# A nanobody against the KH-like domain of Der

An arginine stood out from a helix at the heart of this site, beside a strand bearing two aromatic side chains and loops carrying more positive charge. The target was the KH-like domain of the GTPase Der from Symbiobacterium thermophilum.

Target sequence: RRISTRELNDLVREAVALNPPPSDKGRRLKIFYATQPHVSPPGFVFFVNDSELVHFSYQRYLENQLRQTYAFEGTPINLYFRTRE

Starting nanobody: DVQLVESGGGSVQAGGSLRLSCAASGKTDGLYIRGWFRQAPGKEREGVAAGVFVIGSTYYADSVKGRFTVSLDNAENTVYLQMNSLKPEDTALYYCAAGDGEIAAILSPSEYEYWGQGTQVTVSS

A model of the two together, with the target as the first chain:
Amino acid sequence: RRISTRELNDLVREAVALNPPPSDKGRRLKIFYATQPHVSPPGFVFFVNDSELVHFSYQRYLENQLRQTYAFEGTPINLYFRTRE
Amino acid sequence: DVQLVESGGGSVQAGGSLRLSCAASGKTDGLYIRGWFRQAPGKEREGVAAGVFVIGSTYYADSVKGRFTVSLDNAENTVYLQMNSLKPEDTALYYCAAGDGEIAAILSPSEYEYWGQGTQVTVSS
């Protein structure tokens, strides 16, 4: 299933508001926007300030938000984090 | 090295419409967000509407939802704010801004690096 870019980024805004990313050594993860380039299986790319700031627990949190909102239970979904220049 | 020039401000009766434009020039590579902000005398600058060039998504303050529309023109490096059903409380100096900030705070002035000089919008009752 393809999620519209508008819906995906609305979810990102809401997810970050509910649970802001933790700070690590005075820096915190910032998500600039997200896209869904793949559908089989669903694959989501999050463009961020520094992919090294993505803690596994936060990746799991984002994954759970996607599964709950778009009914991906039992479906493999892939999340990718890319540092924007 | 980046300049933003607003136009389209003016005076209008309540219920009327105005369309603001903001043309960007210079090295705008990497400035993926555009925002419209406003400031009335004695108040803090507040976010009104914003958009993301890369994905075309737009976002609005609750006070303007359904009345204002942001549109983005990549070819002209220009962002527009269509303001319909204007109210006296919309009276303010309106600023265009460009930045590379995070989407969760797209209506926050802190996410924007470059700012225009502003264009006055006055709505009479």
């Amino acid at each position: 299933r393809r999620i519209s870019t508008r819906e995906l980024n609305d979810l990102v805004r809401e997810a970050v508001a509910l649970n802001p990313p933790p700070s690590d050594k005075g820096r915190r993860l910032k998500i600039f926007y997200a896209t869904q380039p793949h559908v089989s299986p669903p694959g989501f790319v999050f463009f961020v300030n520094d992919s090294e700031l993505v803690h596994f627990s936060y990746q799991r949190y984002l994954e759970n938000q996607l599964r709950q909102t778009y009914a991906f239970e039992g479906t493999p979904i892939n999340l990718y984090f890319r540092t924007r220049e | 090295d980046v300049q933003l020039v607003e136009s389209g401000g003016g005076s209008v009766q309540a219920g009327g419409s105005l369309r603001l434009s903001c043309a960007a020039s210079g090295k705008t590579d990497g400035l993926y967000i555009r925002g419209w902000f406003r400031q009335a005398p004695g108040k803090e600058r507040e976010g009104v509407a914003a958009g993301v060039f890369v994905i075309g998504s737009t976002y609005y303050a609750d006070s303007v939802k359904g009345r204002f529309t942001v549109s983005l023109d990549n070819a002209e490096n220009t962002v527009y704010l269509q303001m319909n059903s204007l109210k006296p409380e919309d009276t303010a100096l309106y600023y265009c801004a460009a930045g590379d900030g995070e989407i969760a705070a797209i209506l926050s002035p802190s996410e924007y690096e470059y700012w225009g000089q502003g264009t006055q919008v006055t709505v009479s009752s």

Every structure and outcome here was computed, and none was measured at the bench. Numbering runs sequentially along each chain, without an antibody scheme. All mutations were in the binder, and each trial was built on the running best and compared with it.

## CDR2 and the helix

Trial 1 made Tyr59→Trp and Gly101→Trp, and the predicted effect was strongly negative. Tyr59 had rested on the target's Arg13, while Gly101 in CDR3 had grazed its Phe32. The variant had no reliable pose; two bulky indoles may have been hard to accommodate.

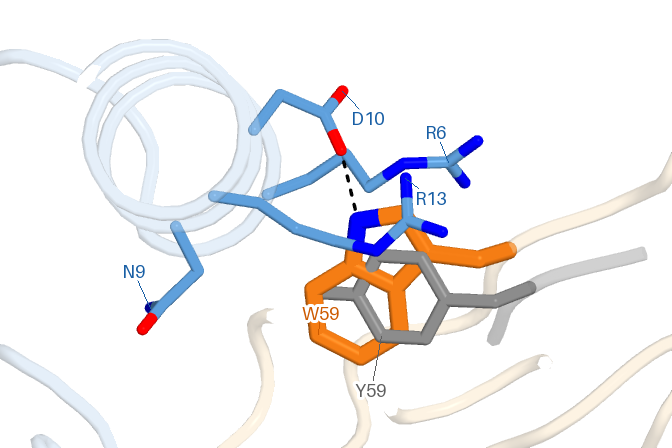
Tyr59→Trp near the target's Arg6, Asn9, Asp10 and Arg13, with the old side chain gray, the new one orange and target residues blue. Each close-up shows one of several predicted models, with close polar atoms joined by dashes; the text follows the consensus of the predictions, so the two can differ.

With Thr58→Ser and Gly101→Pro, trial 2 scored far below the running best. The original residues had only brushed the target's Arg6 and Phe32, respectively. Such light contacts did not explain why the prediction became uncertain.

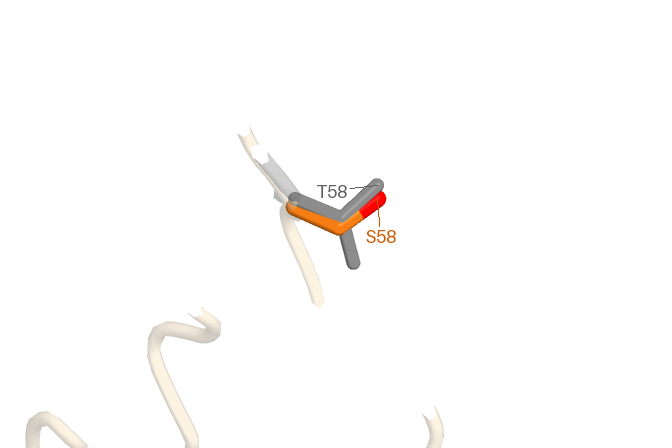
Thr58→Ser, with no target residue close enough to be drawn.

## CDR3 along the strand

Trial 3 combined Tyr59→Leu, Ile103→Thr and Ile106→Tyr, and the modelled interaction got much weaker. All three positions had met the target's Arg13, Ile106 only lightly. Ile103 had also lain against the target's Asn9 and Phe32, its backbone hydrogen-bonding to Arg13 and to the backbone of Ile31. No convincing pose remained, perhaps partly because threonine brought a hydroxyl where hydrocarbon had fitted.

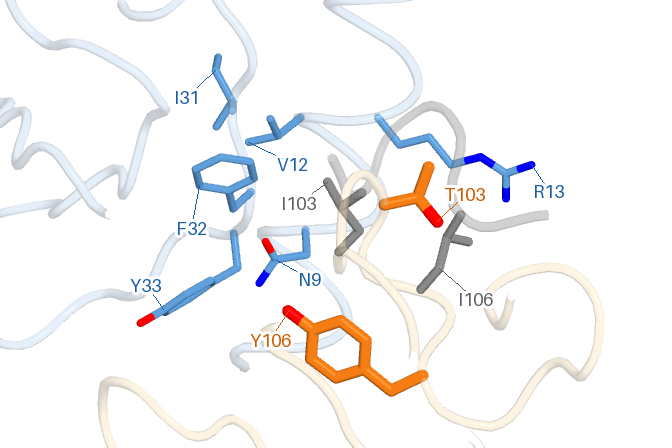
Ile103→Thr and Ile106→Tyr near the target's Asn9, Val12, Arg13, Ile31 and Phe32.

Asp100→Gly and Ala104→Val had a negative predicted effect in trial 4. Asp100's backbone had hydrogen-bonded to the target's Arg84, and Ala104 had sat against its Val16. The new placement was doubtful; a branched side chain at 104 may have been cramped.

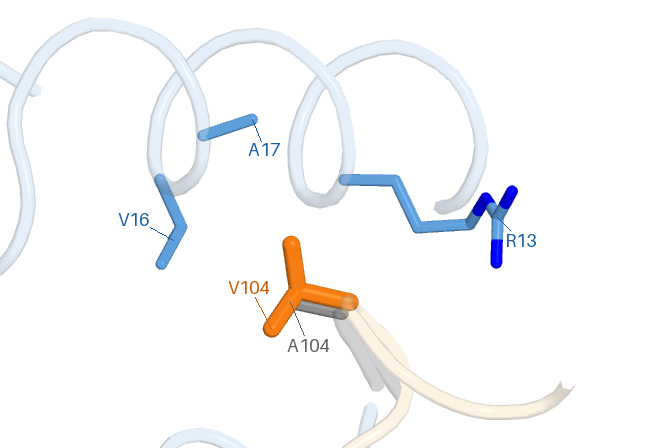
Ala104→Val beside the target's Arg13, Val16 and Ala17.

Trial 5, Asp100→Arg with Gly101→Glu, fell far below the running best and gave no dependable complex. Arginine put positive charge where aspartate had adjoined the target's Arg84, so repulsion was a plausible contributor, though the glutamate could also have mattered.

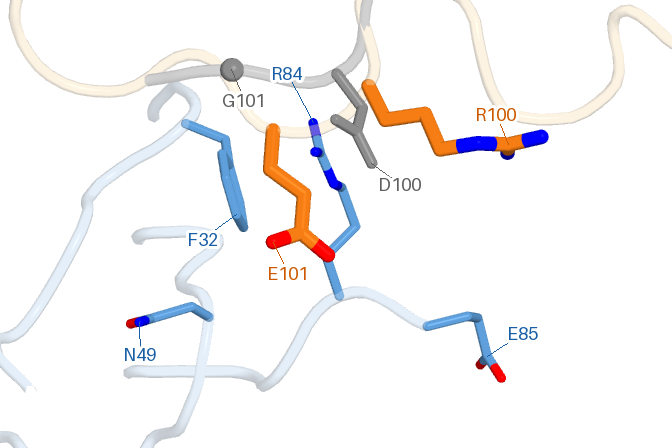
Asp100→Arg and Gly101→Glu laid onto the earlier pose, near the target's Phe32, Arg84 and Glu85.

The modelled interaction weakened sharply in trial 6, with Tyr32→Ala and Ile103→Tyr. One mutation removed the CDR1 ring that had leaned on the target's Arg84; the other put a ring in isoleucine's place between helix and strand. Crowding there might explain the lack of a settled pose.

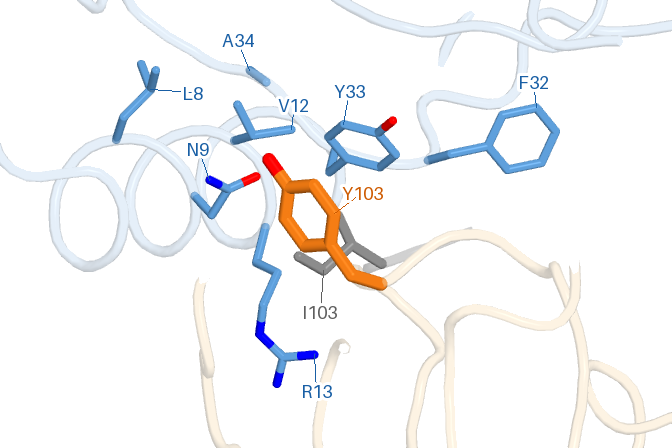
Ile103→Tyr laid onto the earlier pose, among the target's Asn9, Val12, Arg13, Phe32 and Tyr33.

Trial 7 tried Gly101→Ala and Ile106→Ala and scored below the running best. These positions had scarcely met the target's Phe32 and Arg13, so the old contacts offered little reason for the uncertain pose.

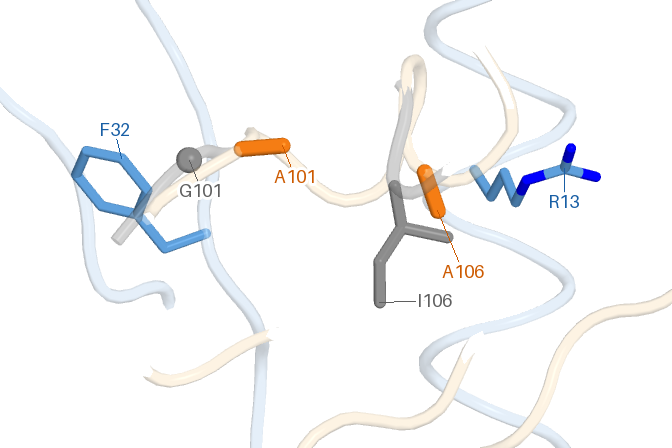
Gly101→Ala and Ile106→Ala with the target's Arg13 and Phe32.

For Tyr32→His, Asp100→Gly and Ile103→Thr, in trial 8, the predicted effect was heavily negative. Two partners of the target's Arg84 changed together, and position 103 again became more polar. With no trustworthy pose, their shares could not be separated.

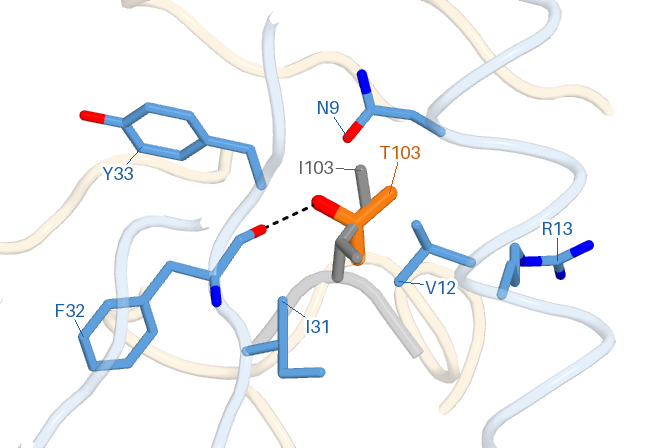
Ile103→Thr among the target's Asn9, Val12, Arg13, Ile31 and Phe32.

## CDR1, CDR3 and the basic loops

Trial 9 made Leu31→Asn and Ala104→Ser, and the modelled interaction got stronger. Leu31 had made no lasting contact, whereas Asn31 lay against the target's Arg84 and hydrogen-bonded to it through its own backbone. Ser104, like alanine, sat on the target's Val16.

Nearby, the binder's Tyr32 left Arg84, and Asp100 lost its backbone bond to that arginine, though it held a salt bridge to it. The binder's Val52, Asp100 and Glu111 gained contacts with the target's Tyr33, Phe32 and Lys30, respectively, the last a salt bridge. The loops appeared to have resettled, and both mutations were carried forward.

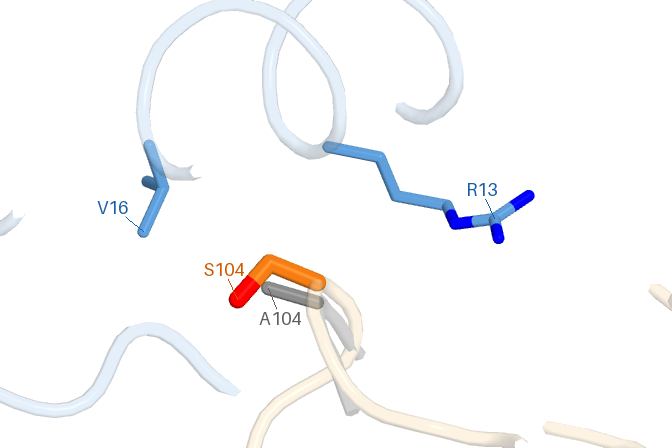
Ala104→Ser beside the target's Arg13 and Val16.

Glu102→Asp, Ile103→Gly and Ser104→Arg left trial 10 far below the new running best, without a credible pose. Glu102 had formed a salt bridge with the target's Arg28 and rested on its Lys30. Aspartate shortened that reach, glycine removed the packing side chain, and arginine added bulk beside the target's Val16; any might have hurt.

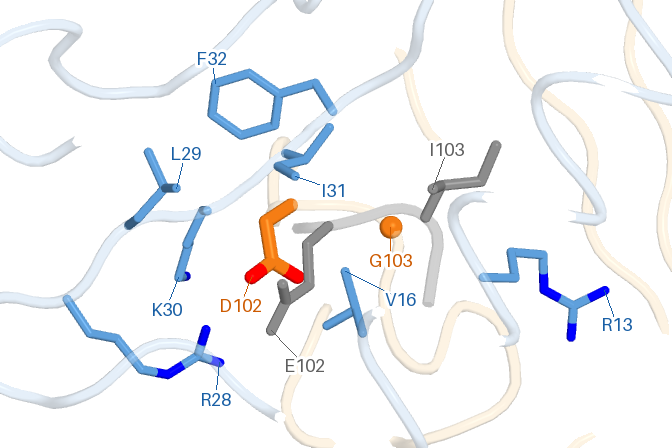
Glu102→Asp and Ile103→Gly laid onto the earlier pose, near the target's Arg13, Arg28, Lys30, Ile31 and Phe32.

In trial 11, Asp100→Ile and Ile103→Val left the modelled interaction essentially unchanged. Ile100 stayed on the target's Phe32 without the salt bridge to Arg84. Val103 traded the target's Asn9 for Val12 and added a backbone-to-backbone bond with Phe32. The binder's Asn31 gained Phe32 but lost its bond to Arg84, and Glu111 lost its bridge to Lys30. Gains and losses seemed to cancel, and neither mutation was kept.

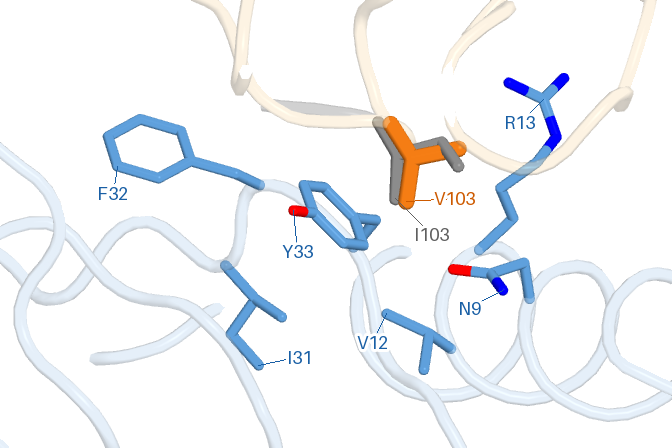
Ile103→Val among the target's Asn9, Val12, Arg13, Ile31 and Phe32.

Trial 12 brought Ser57→Thr, Asp100→Glu and Ser104→Thr, with a large negative predicted effect. Both threonines touched more of the target's helix, Thr57 meeting Thr5 and Arg6, and Thr104 adding Arg13. Glu100, however, only skimmed the target's Phe32 and Arg84, and the salt bridges from binder positions 100 and 111 disappeared. Keeping the charge had not kept the pairing.

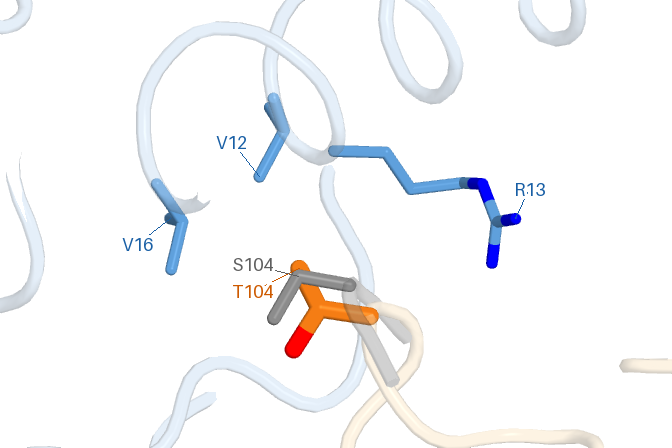
Ser104→Thr beside the target's Val12, Arg13 and Val16.

After Asp100→Arg and Ile106→Lys, trial 13 scored far below the running best. Arginine replaced the acidic partner of the target's Arg84, and lysine arrived near its Arg13. Like charges probably helped leave the complex unresolved.

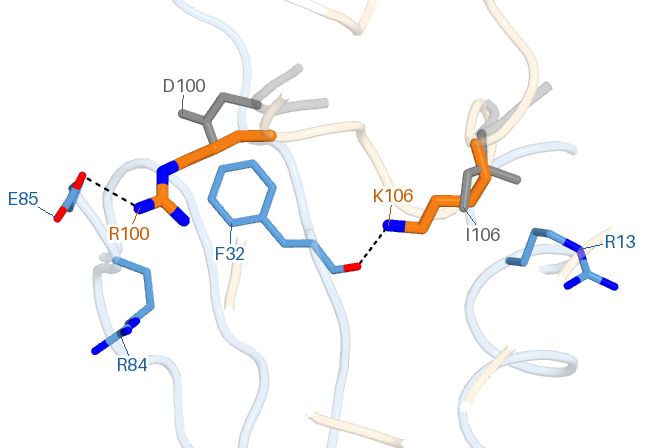
Asp100→Arg and Ile106→Lys with the target's Arg13, Phe32, Arg84 and Glu85.

## Between helix and strand

Trial 14 paired Val52→Ser with Ile103→Leu, and the modelled interaction became much weaker, with no clear pose. Serine offered less nonpolar surface to the target's Tyr33, while leucine moved the branch point of the side chain next to its Phe32. Both could have loosened the fit.

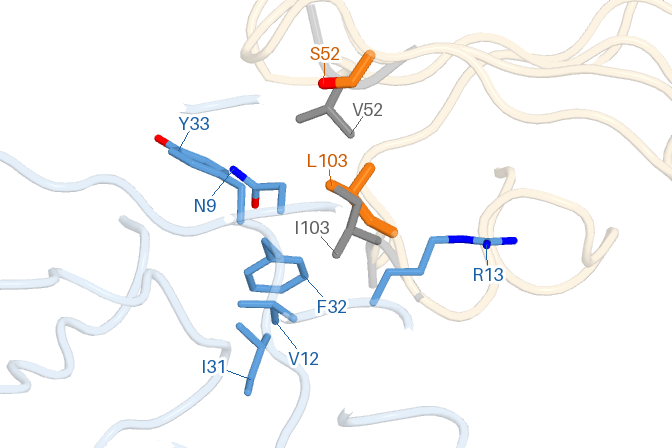
Val52→Ser and Ile103→Leu near the target's Asn9, Arg13, Phe32 and Tyr33.

The predicted effect of Asn31→Leu, Ile103→Leu and Ser104→Ala, in trial 15, was negative. Leu31 let go of the target's Arg84, while Ala104 stayed on its Val16. Leu103 kept the backbone bond to the target's Ile31 and gained Val12, but lost Phe32 and the bond to Arg13. The binder's Val52 and Asp100 also lost contacts, though its Tyr32 returned to Arg84 and Ile106 settled on Arg13. Since two mutations undid trial 9, leucine at 103 could not be blamed alone.

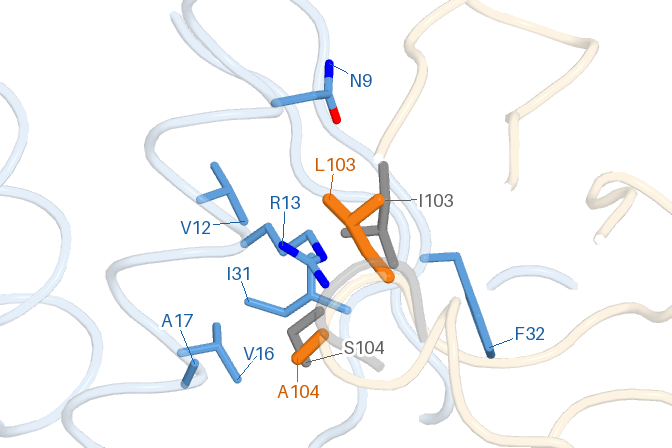
Ile103→Leu and Ser104→Ala near the target's Asn9, Val12, Arg13, Val16 and Phe32.

Trial 16 introduced Val52→Ile, Ser57→Ile and Gly101→Pro, and scored above the running best. Ile52 stayed on the target's Tyr33. Where Ser57 had grazed the target's Arg6, Ile57 covered Thr5, Arg6 and Asn9, probably helped by its larger nonpolar surface. Pro101 touched the target's Lys30 and Phe32 only lightly.

The binder's Tyr59 gained a hydrogen bond to the target's Asp10, and Asp100's backbone gained one to Lys30. Ile103 exchanged Phe32 for Val12 and lost its bond to Arg13. All three mutations were kept, none earning sole credit. Proline had also appeared in trial 2, so its value seemed to depend on its surroundings.

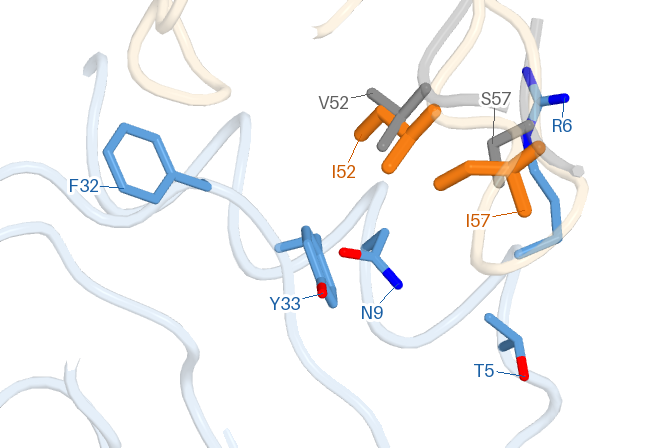
Val52→Ile and Ser57→Ile with the target's Thr5, Arg6, Asn9, Phe32 and Tyr33.

## The whole interface

The best design overall came from trial 16 and carried Leu31→Asn, Val52→Ile, Ser57→Ile, Gly101→Pro and Ala104→Ser. It scored far above the start, with a confidently predicted interface.

Final nanobody: DVQLVESGGGSVQAGGSLRLSCAASGKTDGNYIRGWFRQAPGKEREGVAAGIFVIGITYYADSVKGRFTVSLDNAENTVYLQMNSLKPEDTALYYCAAGDPEISAILSPSEYEYWGQGTQVTVSS

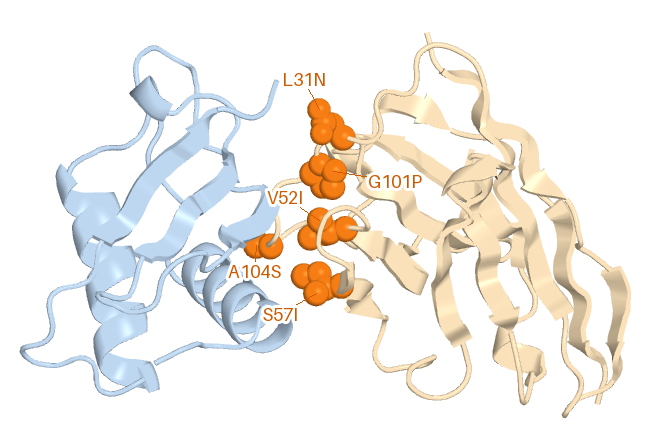
The final complex, with the target pale blue, the binder pale orange and side chains that differ from the start as orange spheres.

No mutation was tested alone, so these preferences remained inferences. The predictions favored a branched nonpolar residue at binder position 103, isoleucine or possibly valine, against the target's Val12 and Arg13, with its backbone paired to Ile31. Beside it, they favored something small at 104, facing the target's Val16.

In CDR2, they favored aliphatic side chains at 52, 54, 55 and 57, covering the target's Tyr33, Thr5, Arg6 and Asn9, with Tyr59 on its Arg13 and Asp10. The target's basic loops suited Asn31 and Asp100 at Arg84, and Glu102 and Glu111 at Arg28 and Lys30, although isoleucine at 100 was tolerated alongside Val103.

Variants fared poorly in prediction when they added positive charge to CDR3, replaced Tyr59, made position 103 polar, aromatic or glycine, or made position 104 larger than serine.